The target is a bacterial ABC transporter domain-containing protein, and the site in question poses a problem of mixed chemistry. Greasy side chains lie among lysines, arginines and acidic residues, so a nanobody has to cover nonpolar surface without stranding a charge. Nothing here is measured in a lab: the structures are computed, and so is the verdict on every edit.

Target sequence: MNSEAAPWQHDHGRRDDGAVLSGRGLVKRYGTQHALAGIDIDIQAGDAVAIVGPSGSGKTSLLHVLAGILRADSGQIFLAGQRVDQLNERKRSELRRTEFGFVFQSGMLVAELSAEENVALPSLLGGKGRKESIEAGREWLAKLGLAGKEKRRPGELSGGEAQRVAIARALTHRPKVIFADEPTGALDTRTGRATMDALLAAAADSGAAVIVVTHDRELAEAMPRTVSIRDGLIATRLAA

Starting nanobody: EVQLVESGGGLVQAGGSLRLSCVASGITISNRILAWYRQPPGNERDWVATIVKGEIDYADSVKGRFTVSRDNAKNTLYLQMNSLEPEDTATYYCWDLIYDIWGQGTLVTVSS

Folding the sequences together gives this model.
């Protein structure tokens, strides 16, 4: 599946072609430098996509712009056919909370909370009941190989286990898209492979698309789809 | 348990400067996705700036005048506000993306 194969409907708002997430003409500038210089990309439902490129290529900026964390300076972003790049901040926050899951290199767990409490915390802060939130979190922890460790705090878990807690946290609300920014970058090679496999399997079980930014070529080559970025642009097949 | 606490607000004349602080407890701010928002009197909360790793994105209305930084040793996010205008009068909040946690806010009043 190739993002260049979809018909381009630039500047017309809606897209009907089945992509769960798409970007069109995405530009991001920092002063005079372009982090993104005009990116077109389509992500289909259930895709597992690696975004790769050298340091400074724009891969992380692309992830954060698609995720609604950073704003593009120009271009369009569509989620399930609806344009989302012009939403006000309240609606953007709601979209991120309901439709997206996030996995970061450090896991970003609260050290004073148990694994199950970390997984449940976004739901609790969103106003859901404690019992419901904990129970849903425990189901995901079990799927991720952490049955029996629900009460452990992050300091009582291995790096790979802590990252699986973060994966569970990202999946409990069943997002359409998971954004993973170097999700195994703090792990040794063997643990990183196992953790990536767990992420991909859990996302597939949930029906979520996964977008991974990584510099690890072996992990990227193992994913079904790879998108290369250089100097803020997607590399074309002409050079490869 | 998890808290963000803003401080540094106050009364300042147009053209002046203030630095706001947001101290986190219960979490560390290193590599977190954090933002500043403001709520002018009688209006909705407006986005001011977001920091993601080393990338910072600013609202057009504050570009070139406001600067975000973080001090990991003090577990603190800063907003340096220069060339303040009366339109910058608002309660300023810091915010954490992952847990959707807000601080209590700090009032900035810019007099003409």
């Amino acid at each position: 599946m190739n993002s260049e194969a979809a018909p381009w409907q630039h500047d017309h708002g809606r897209r009907d072609d089945g992509a769960v997430l798409s970007g069109r003409g995405l530009v991001k500038r920092y002063g005079t430098q372009h982090a993104l210089a005009g990116i077109d990309i389509d992500i289909q439902a259930g895709d597992a996509v690696a975004i790769v490129g050298p340091s400074g290529s724009g891969k992380t900026s692309l992830l954060h712009v698609l995720a609604g964390i950073l704003r593009a300076d120009s271009g369009q972003i569509f989620l399930a056919g609806q344009r989302v790049d012009q939403l006000n901040e309240r609606k953007r926050s709601e979209l991120r909370r309901t439709e997206f899951g996030f996995v970061f290199q450090s896991g970003m767990l609260v050290a004073e909370l148990s694994a199950e409490e970390n997984v449940a915390l976004p739901s609790l802060l969103g106003g859901k009941g404690r019992k419901e939130s904990i129970e849903a979190g425990r189901e995901w922890l079990a799927k991720l190989g952490l049955a029996g460790k629900e009460k452990r705090r992050p300091g009582e878990l291995s790096g790979g286990e802590a990252q699986r807690v973060a994966i569970a946290r990202a999946l409990t609300h069943r997002p359409k898209v998971i954004f993973a920014d170097e999700p195994t970058g703090a792990l040794d090679t063997r643990t990183g492979r196992a953790t990536m496999d767990a992420l991909l399997a859990a996302a597939a079980d949930s029906g979520a698309a996964v977008i991974v930014v990584t510099h690890d070529r072996e992990l990227a080559e193992a994913m079904p789809r790879t998108v290369s970025i250089r100097d803020g642009l997607i590399a074309t097949r002409l050079a490869a | 348990e998890v808290q963000l606490v803003e401080s540094g607000g106050g009364l300042v004349q147009a053209g002046g400067s203030l630095r706001l602080s947001c101290v986190a407890s219960g979490i560390t701010i290193s590599n977190r996705i954090l933002a500043w928002y403001r709520q002018p009197p009688g209006n909705e909360r407006d986005w001011v700036a977001t920091i993601v790793k080393g990338e910072i994105d600013y609202a057009d209305s504050v570009k070139g005048r406001f600067t975000v930084s973080r001090d990991n040793a003090k577990n603190t996010l800063y907003l340096q506000m220069n060339s303040l205008e009366p339109e910058d009068t608002a309660t300023y909040y810091c915010w954490d993306l992952i847990y959707d946690i807000w601080g209590q806010g700090t009032l900035v009043t810019v007099s003409s």

Residues are numbered sequentially along each chain, not by an antibody scheme.

## Trial 1: Asn31Asp + Ile98Leu

The binder's Asn31, in CDR1, only grazes the target's Met108, while Ile98 in CDR3 rests on the target's Phe104. Together these edits are predicted to improve binding, and the variant becomes the current lead. Asp31 stays peripheral, but Leu98 reaches the target's Met108 and Arg169 as well as Phe104. Leucine branches farther from the backbone, which may suit this patch, though neither edit is tested alone.

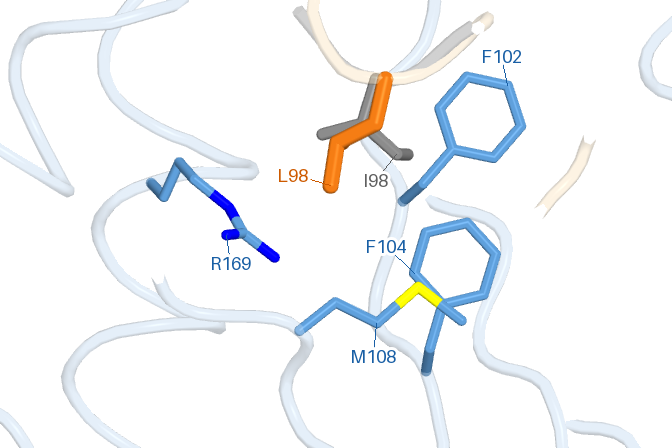
Ile98Leu near the target's Phe104, Met108 and Arg169, with the old side chain gray, the new one orange and target residues blue. The close-ups each come from a single predicted structure, whose polar contacts are dashed; the text goes by what most predictions agree on, which may be fewer bonds.

## Trial 2: Asp57Tyr

Asp57, in the binder's CDR2, forms a salt bridge with the target's Lys28 and a hydrogen bond to the backbone of its Arg71. With tyrosine here, predicted binding is far weaker. The variant cannot be placed reliably on the target, plausibly because a large neutral ring cannot stand in for a compact carboxylate.

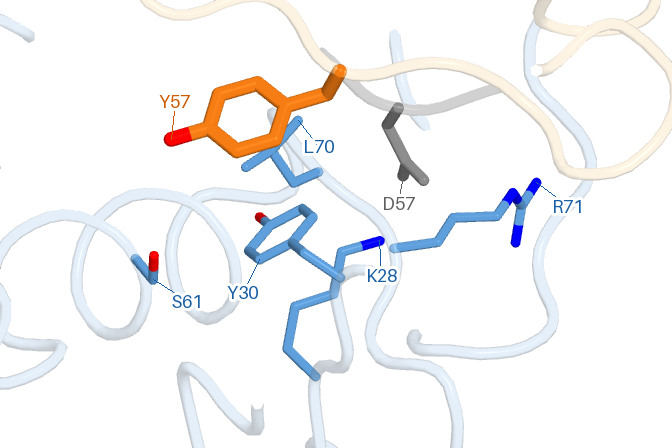
Asp57Tyr with the target's Lys28, Tyr30 and Arg71.

## Trial 3: Leu97Gln

The binder's Leu97, in CDR3, lies against the target's Ile69 and Arg96. The glutamine variant is a better predicted binder and takes over as the current lead. Gln97 keeps the Ile69 contact and trades Arg96 for Phe102, while the binder's Glu44 gains a hydrogen bond to the target's Asn88. Other polar contacts disappear, so the cause is unclear; a slender, polar side chain may suit this partly charged neighborhood.

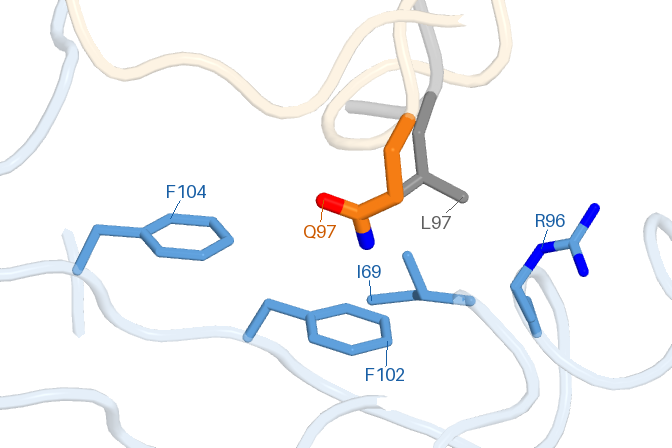
Leu97Gln among the target's Ile69, Arg96 and Phe102.

## Trial 4: Ile33Val + Asp57Glu

The binder's Ile33, in CDR1, touches the target's His64, Ile69 and Phe104. Asp57 pairs with Lys28 and now leans on the target's Tyr30. This pair of edits is expected to reduce affinity. Glu57 keeps the salt bridge and adds a hydrogen bond to Tyr30, but Val33 hardly reaches its neighbors. Looser packing could explain the drop, as could the longer acid.

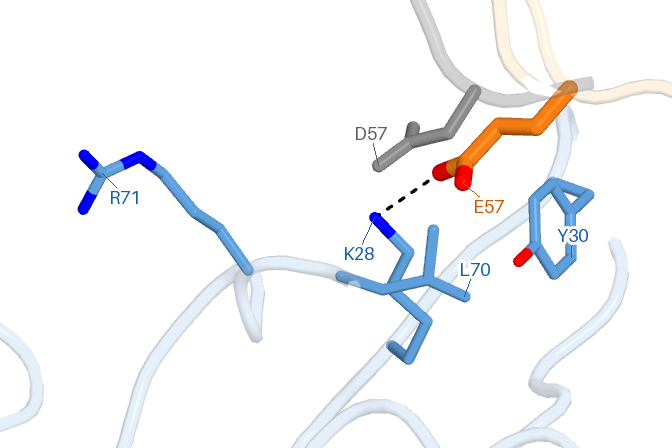
Asp57Glu beside the target's Lys28, Tyr30 and Arg71.

## Trial 5: Asp57Asn + Asp100Ala

These edits remove the binder carboxylates at position 57, which meets the target's Lys28 and Tyr30, and at CDR3 position 100, which hydrogen-bonds to its Ser93. The result is a much poorer predicted binder, with no dependable docked arrangement. Asparagine keeps aspartate's shape without its charge, so the missing salt bridge is a likely cause, although Ala100 may contribute.

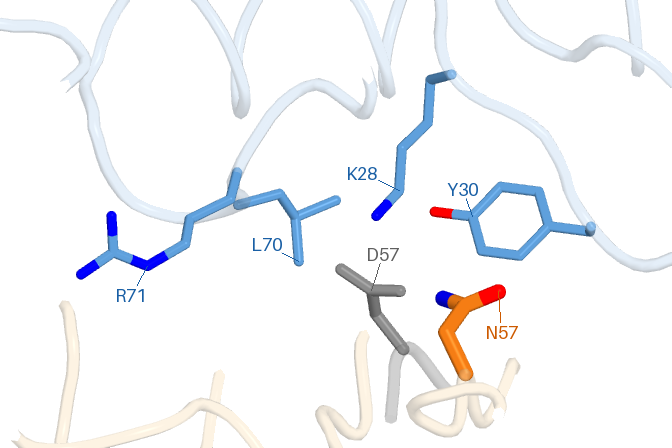
Asp57Asn near the target's Lys28, Tyr30 and Arg71.

## Trial 6: Arg32Tyr

Arg32, in the binder's CDR1, sits against the target's Met108. Tyrosine is predicted to diminish binding sharply. Yet Tyr32 keeps that contact and adds a hydrogen bond to the Met108 backbone, while the binder's Tyr99 slips off the target's Pro122. These changes hardly explain so large a drop; perhaps the rigid ring crowds the neighboring loops.

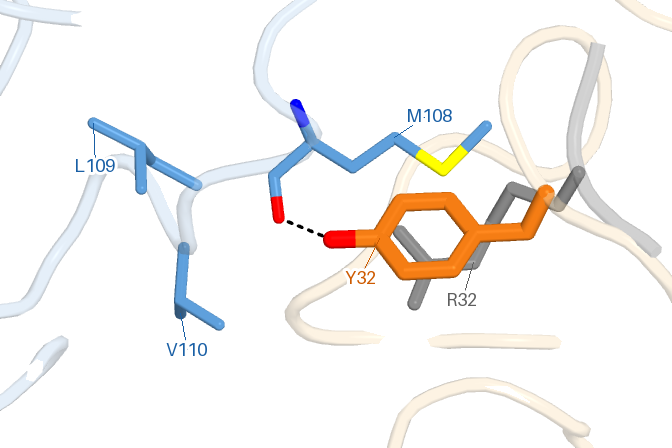
Arg32Tyr alongside the target's Met108, Leu109 and Val110.

## Trial 7: Leu98Ile + Ile101Val

In CDR3, the binder's Leu98 spans the target's Phe104, Met108 and Arg169, and Ile101 touches its Leu125. Predicted binding is much weaker after these edits. Ile98 retains only Phe104, and Val101 finds no lasting partner. Both changes give up nonpolar contact, and either or both could be responsible.

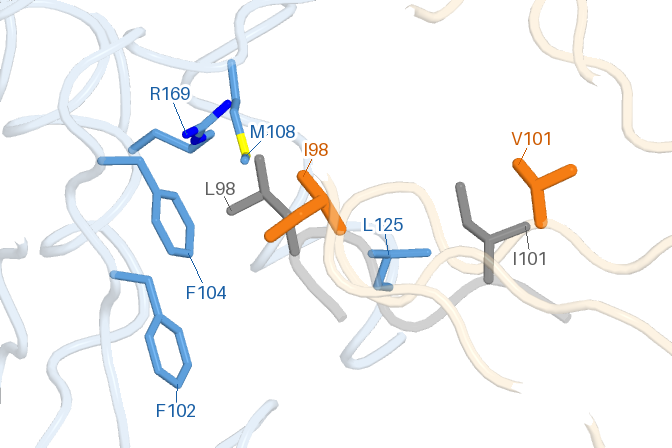
Leu98Ile + Ile101Val with the target's Phe104, Met108, Leu125 and Arg169.

## Trial 8: Thr50Glu

The binder's Thr50, in CDR2, nestles against the target's Leu70. Glutamate is expected to reduce affinity greatly, and no trustworthy pose emerges. A longer, charged side chain beside leucine would probably be cramped and cut off from water.

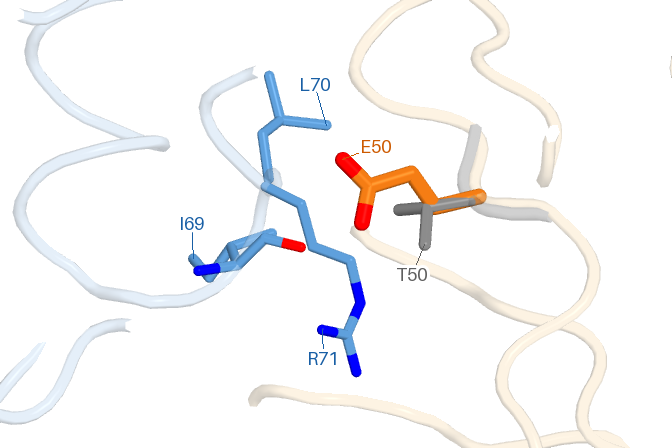
Thr50Glu near the target's Ile69, Leu70 and Arg71, with the variant laid onto the earlier design's pose.

## Trial 9: Gln97Tyr + Ile101Phe

Aromatic rings replace the binder's Gln97, which touches the target's Ile69 and Phe102, and Ile101, which touches Leu125. The combination is predicted to impair binding. Tyr97 meets Arg96 and Phe102 but leaves Ile69, and Phe101 holds no consistent contact. Extra bulk seems not to buy better packing, though the two effects cannot be separated.

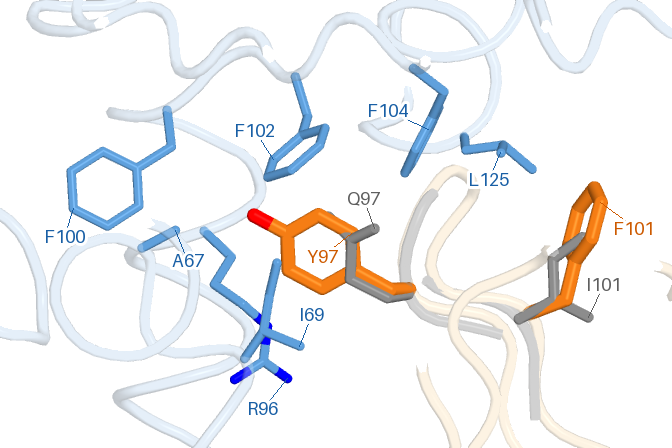
Gln97Tyr + Ile101Phe with the target's Ile69, Arg96, Phe102 and Leu125.

## Trial 10: Ile27Leu

Ile27, in the binder's CDR1, just brushes the target's Val110. Leucine leaves predicted binding essentially unchanged, and the current lead stays. The new side chain is equally marginal, so its branching probably matters little in this pose.

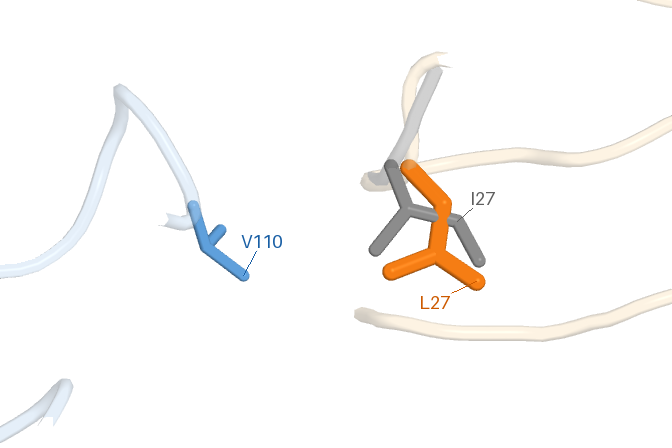
Ile27Leu next to the target's Val110.

## Trial 11: Ile56Val

The binder's Ile56, in CDR2, makes only glancing contact with the target's Tyr30. Predicted affinity is about the same with valine, and the edit is not kept. Val56 also skims Tyr30, suggesting that the deleted carbon does little at the interface.

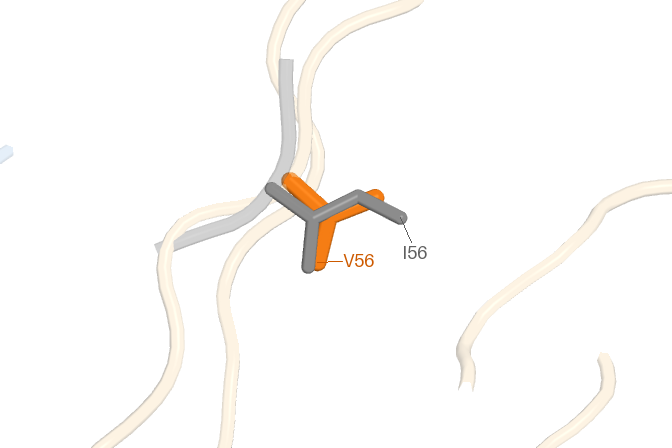
Ile56Val, with no target residue close enough to be drawn.

## Trial 12: Asp57Tyr + Asp100Thr

The binder's Asp57 engages the target's Lys28 and Tyr30, and Asp100 hydrogen-bonds to Ser93. Changing both is predicted to impair binding severely, leaving the pose uncertain. Asp57Tyr alone does the same on an earlier lead, so it is the likelier cause, and little can be concluded about Thr100.

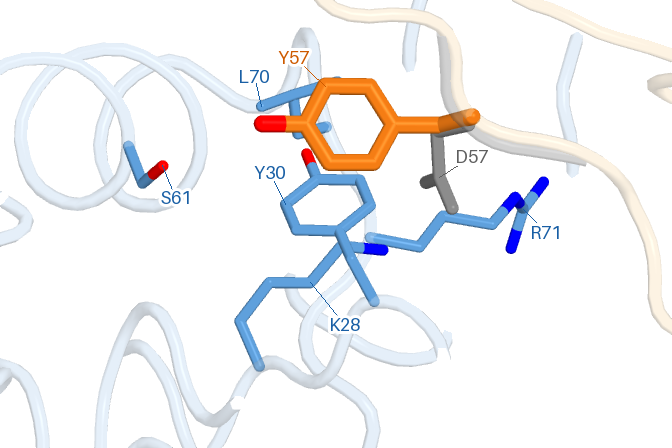
Asp57Tyr near the target's Lys28, Tyr30 and Arg71, with the variant laid onto the earlier design's pose.

## Trial 13: Ile56Thr + Leu98Ile

The binder's Ile56 skirts the target's Tyr30, while Leu98 covers Phe104, Met108 and Arg169. This variant is a poorer predicted binder. Thr56 remains at the fringe, and Ile98 again loses Met108 and Arg169. The recurring pattern points toward leucine at position 98, although another edit accompanies it every time.

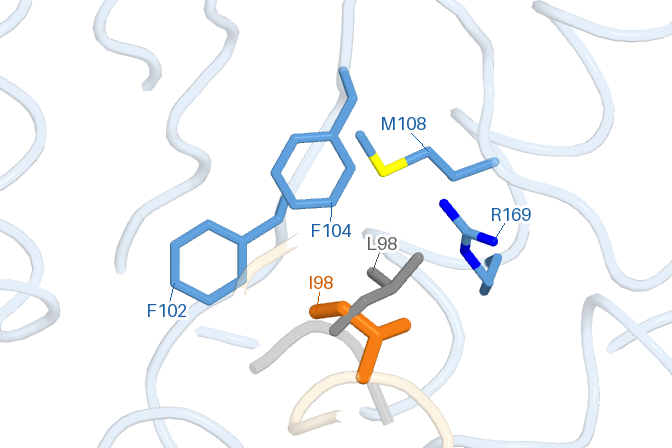
Leu98Ile facing the target's Phe104, Met108 and Arg169.

## Trial 14: Tyr99Met

Tyr99, in the binder's CDR3, lies among the target's Val110, Leu121, Pro122, Leu125 and Arg169, and hydrogen-bonds to Arg169 and the Met108 backbone. Methionine is expected to reduce affinity. It keeps only the contacts with Val110 and Leu121, and the binder's Ile101 loses Leu125. This pocket appears to reward both a broad ring and a polar tip.

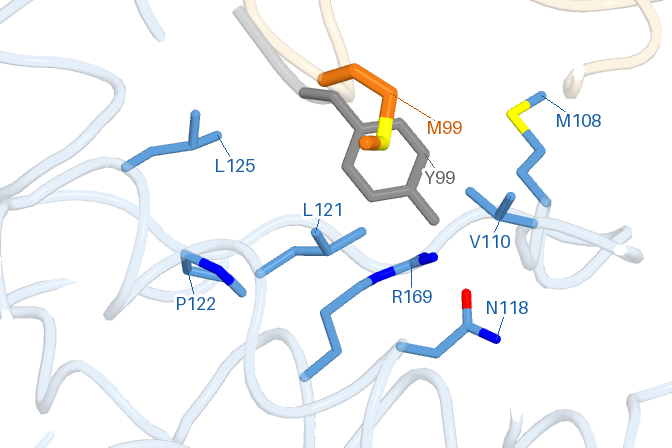
Tyr99Met amid the target's Met108, Val110, Leu121 and Arg169.

## Trial 15: Arg32Gly

This edit strips away the side chain of the binder's Arg32, which rests on the target's Met108. It is predicted to boost binding, and the variant becomes the current lead. Gly32 itself scarcely touches the target, but the pose shifts. The binder's Asp31 now hydrogen-bonds to the target's Ser106 and to the backbone of Gln105 and Ser106, while framework Tyr37 lets go of the target's Glu89. Less bulk and a more flexible backbone probably let CDR1 settle closer, which also fits the result with tyrosine.

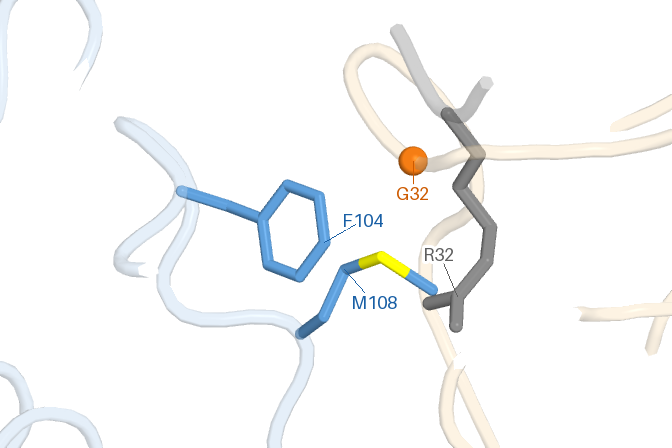
Arg32Gly by the target's Phe104 and Met108.

## Trial 16: Asp57Leu

The binder's Asp57 now forms salt bridges with the target's Lys28 and Arg71, hydrogen-bonds to the Arg71 backbone and touches Leu70. With leucine, predicted binding is far weaker. The nanobody adopts a different pose, with Leu57 against the target's Leu113. Leucine can make none of those polar bonds, which suggests they help fix the binder's orientation.

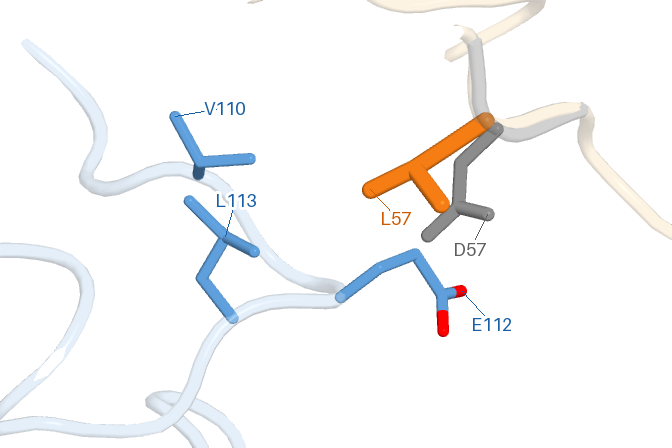
Asp57Leu with the target's Val110, Glu112 and Leu113, and the old binder laid onto the new pose.

## What this target wants

The best design overall comes from trial 15 and carries Asn31Asp + Arg32Gly + Leu97Gln + Ile98Leu. It is a far better predicted binder than the start, with a confidently modelled interface.

Final nanobody: EVQLVESGGGLVQAGGSLRLSCVASGITISDGILAWYRQPPGNERDWVATIVKGEIDYADSVKGRFTVSRDNAKNTLYLQMNSLEPEDTATYYCWDQLYDIWGQGTLVTVSS

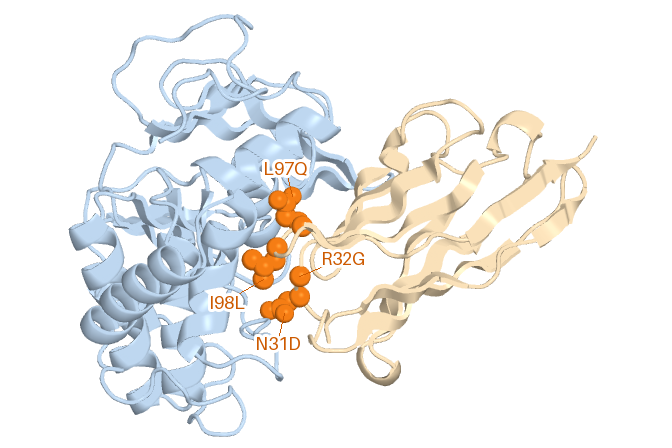
The final complex, with the target pale blue, the binder pale orange and side chains that differ from the start as orange spheres.

The predictions favor a nonpolar center held by well-placed polar groups. In CDR3, that means leucine at 98 against the target's Phe104 and Met108, and tyrosine at 99 covering Val110 and Leu121 while bonding to Arg169. Glutamine suits position 97, where it ends up hydrogen-bonded to the target's Arg96 and the Ser93 backbone. In CDR1, glycine at 32 appears to let Asp31 reach the target's Gln105 and Ser106, while Ile33 covers Ile69, Phe102 and Phe104.

In CDR2, the predictions most clearly favor aspartate at 57, facing the target's Lys28 and Arg71. The binder's Val52, Lys53 and Glu55 add nonpolar contact, a salt bridge to the target's Asp181 and hydrogen bonds, respectively, but are never varied. Positions 27 and 56 tolerate the conservative swaps tried alone there.

The predictions argue against a neutral residue at 57, glutamate at 50, tyrosine at 32 and methionine at 99. On the weaker evidence of paired edits, they also discourage isoleucine at 98, valine at 33, and either shrinking or enlarging Ile101.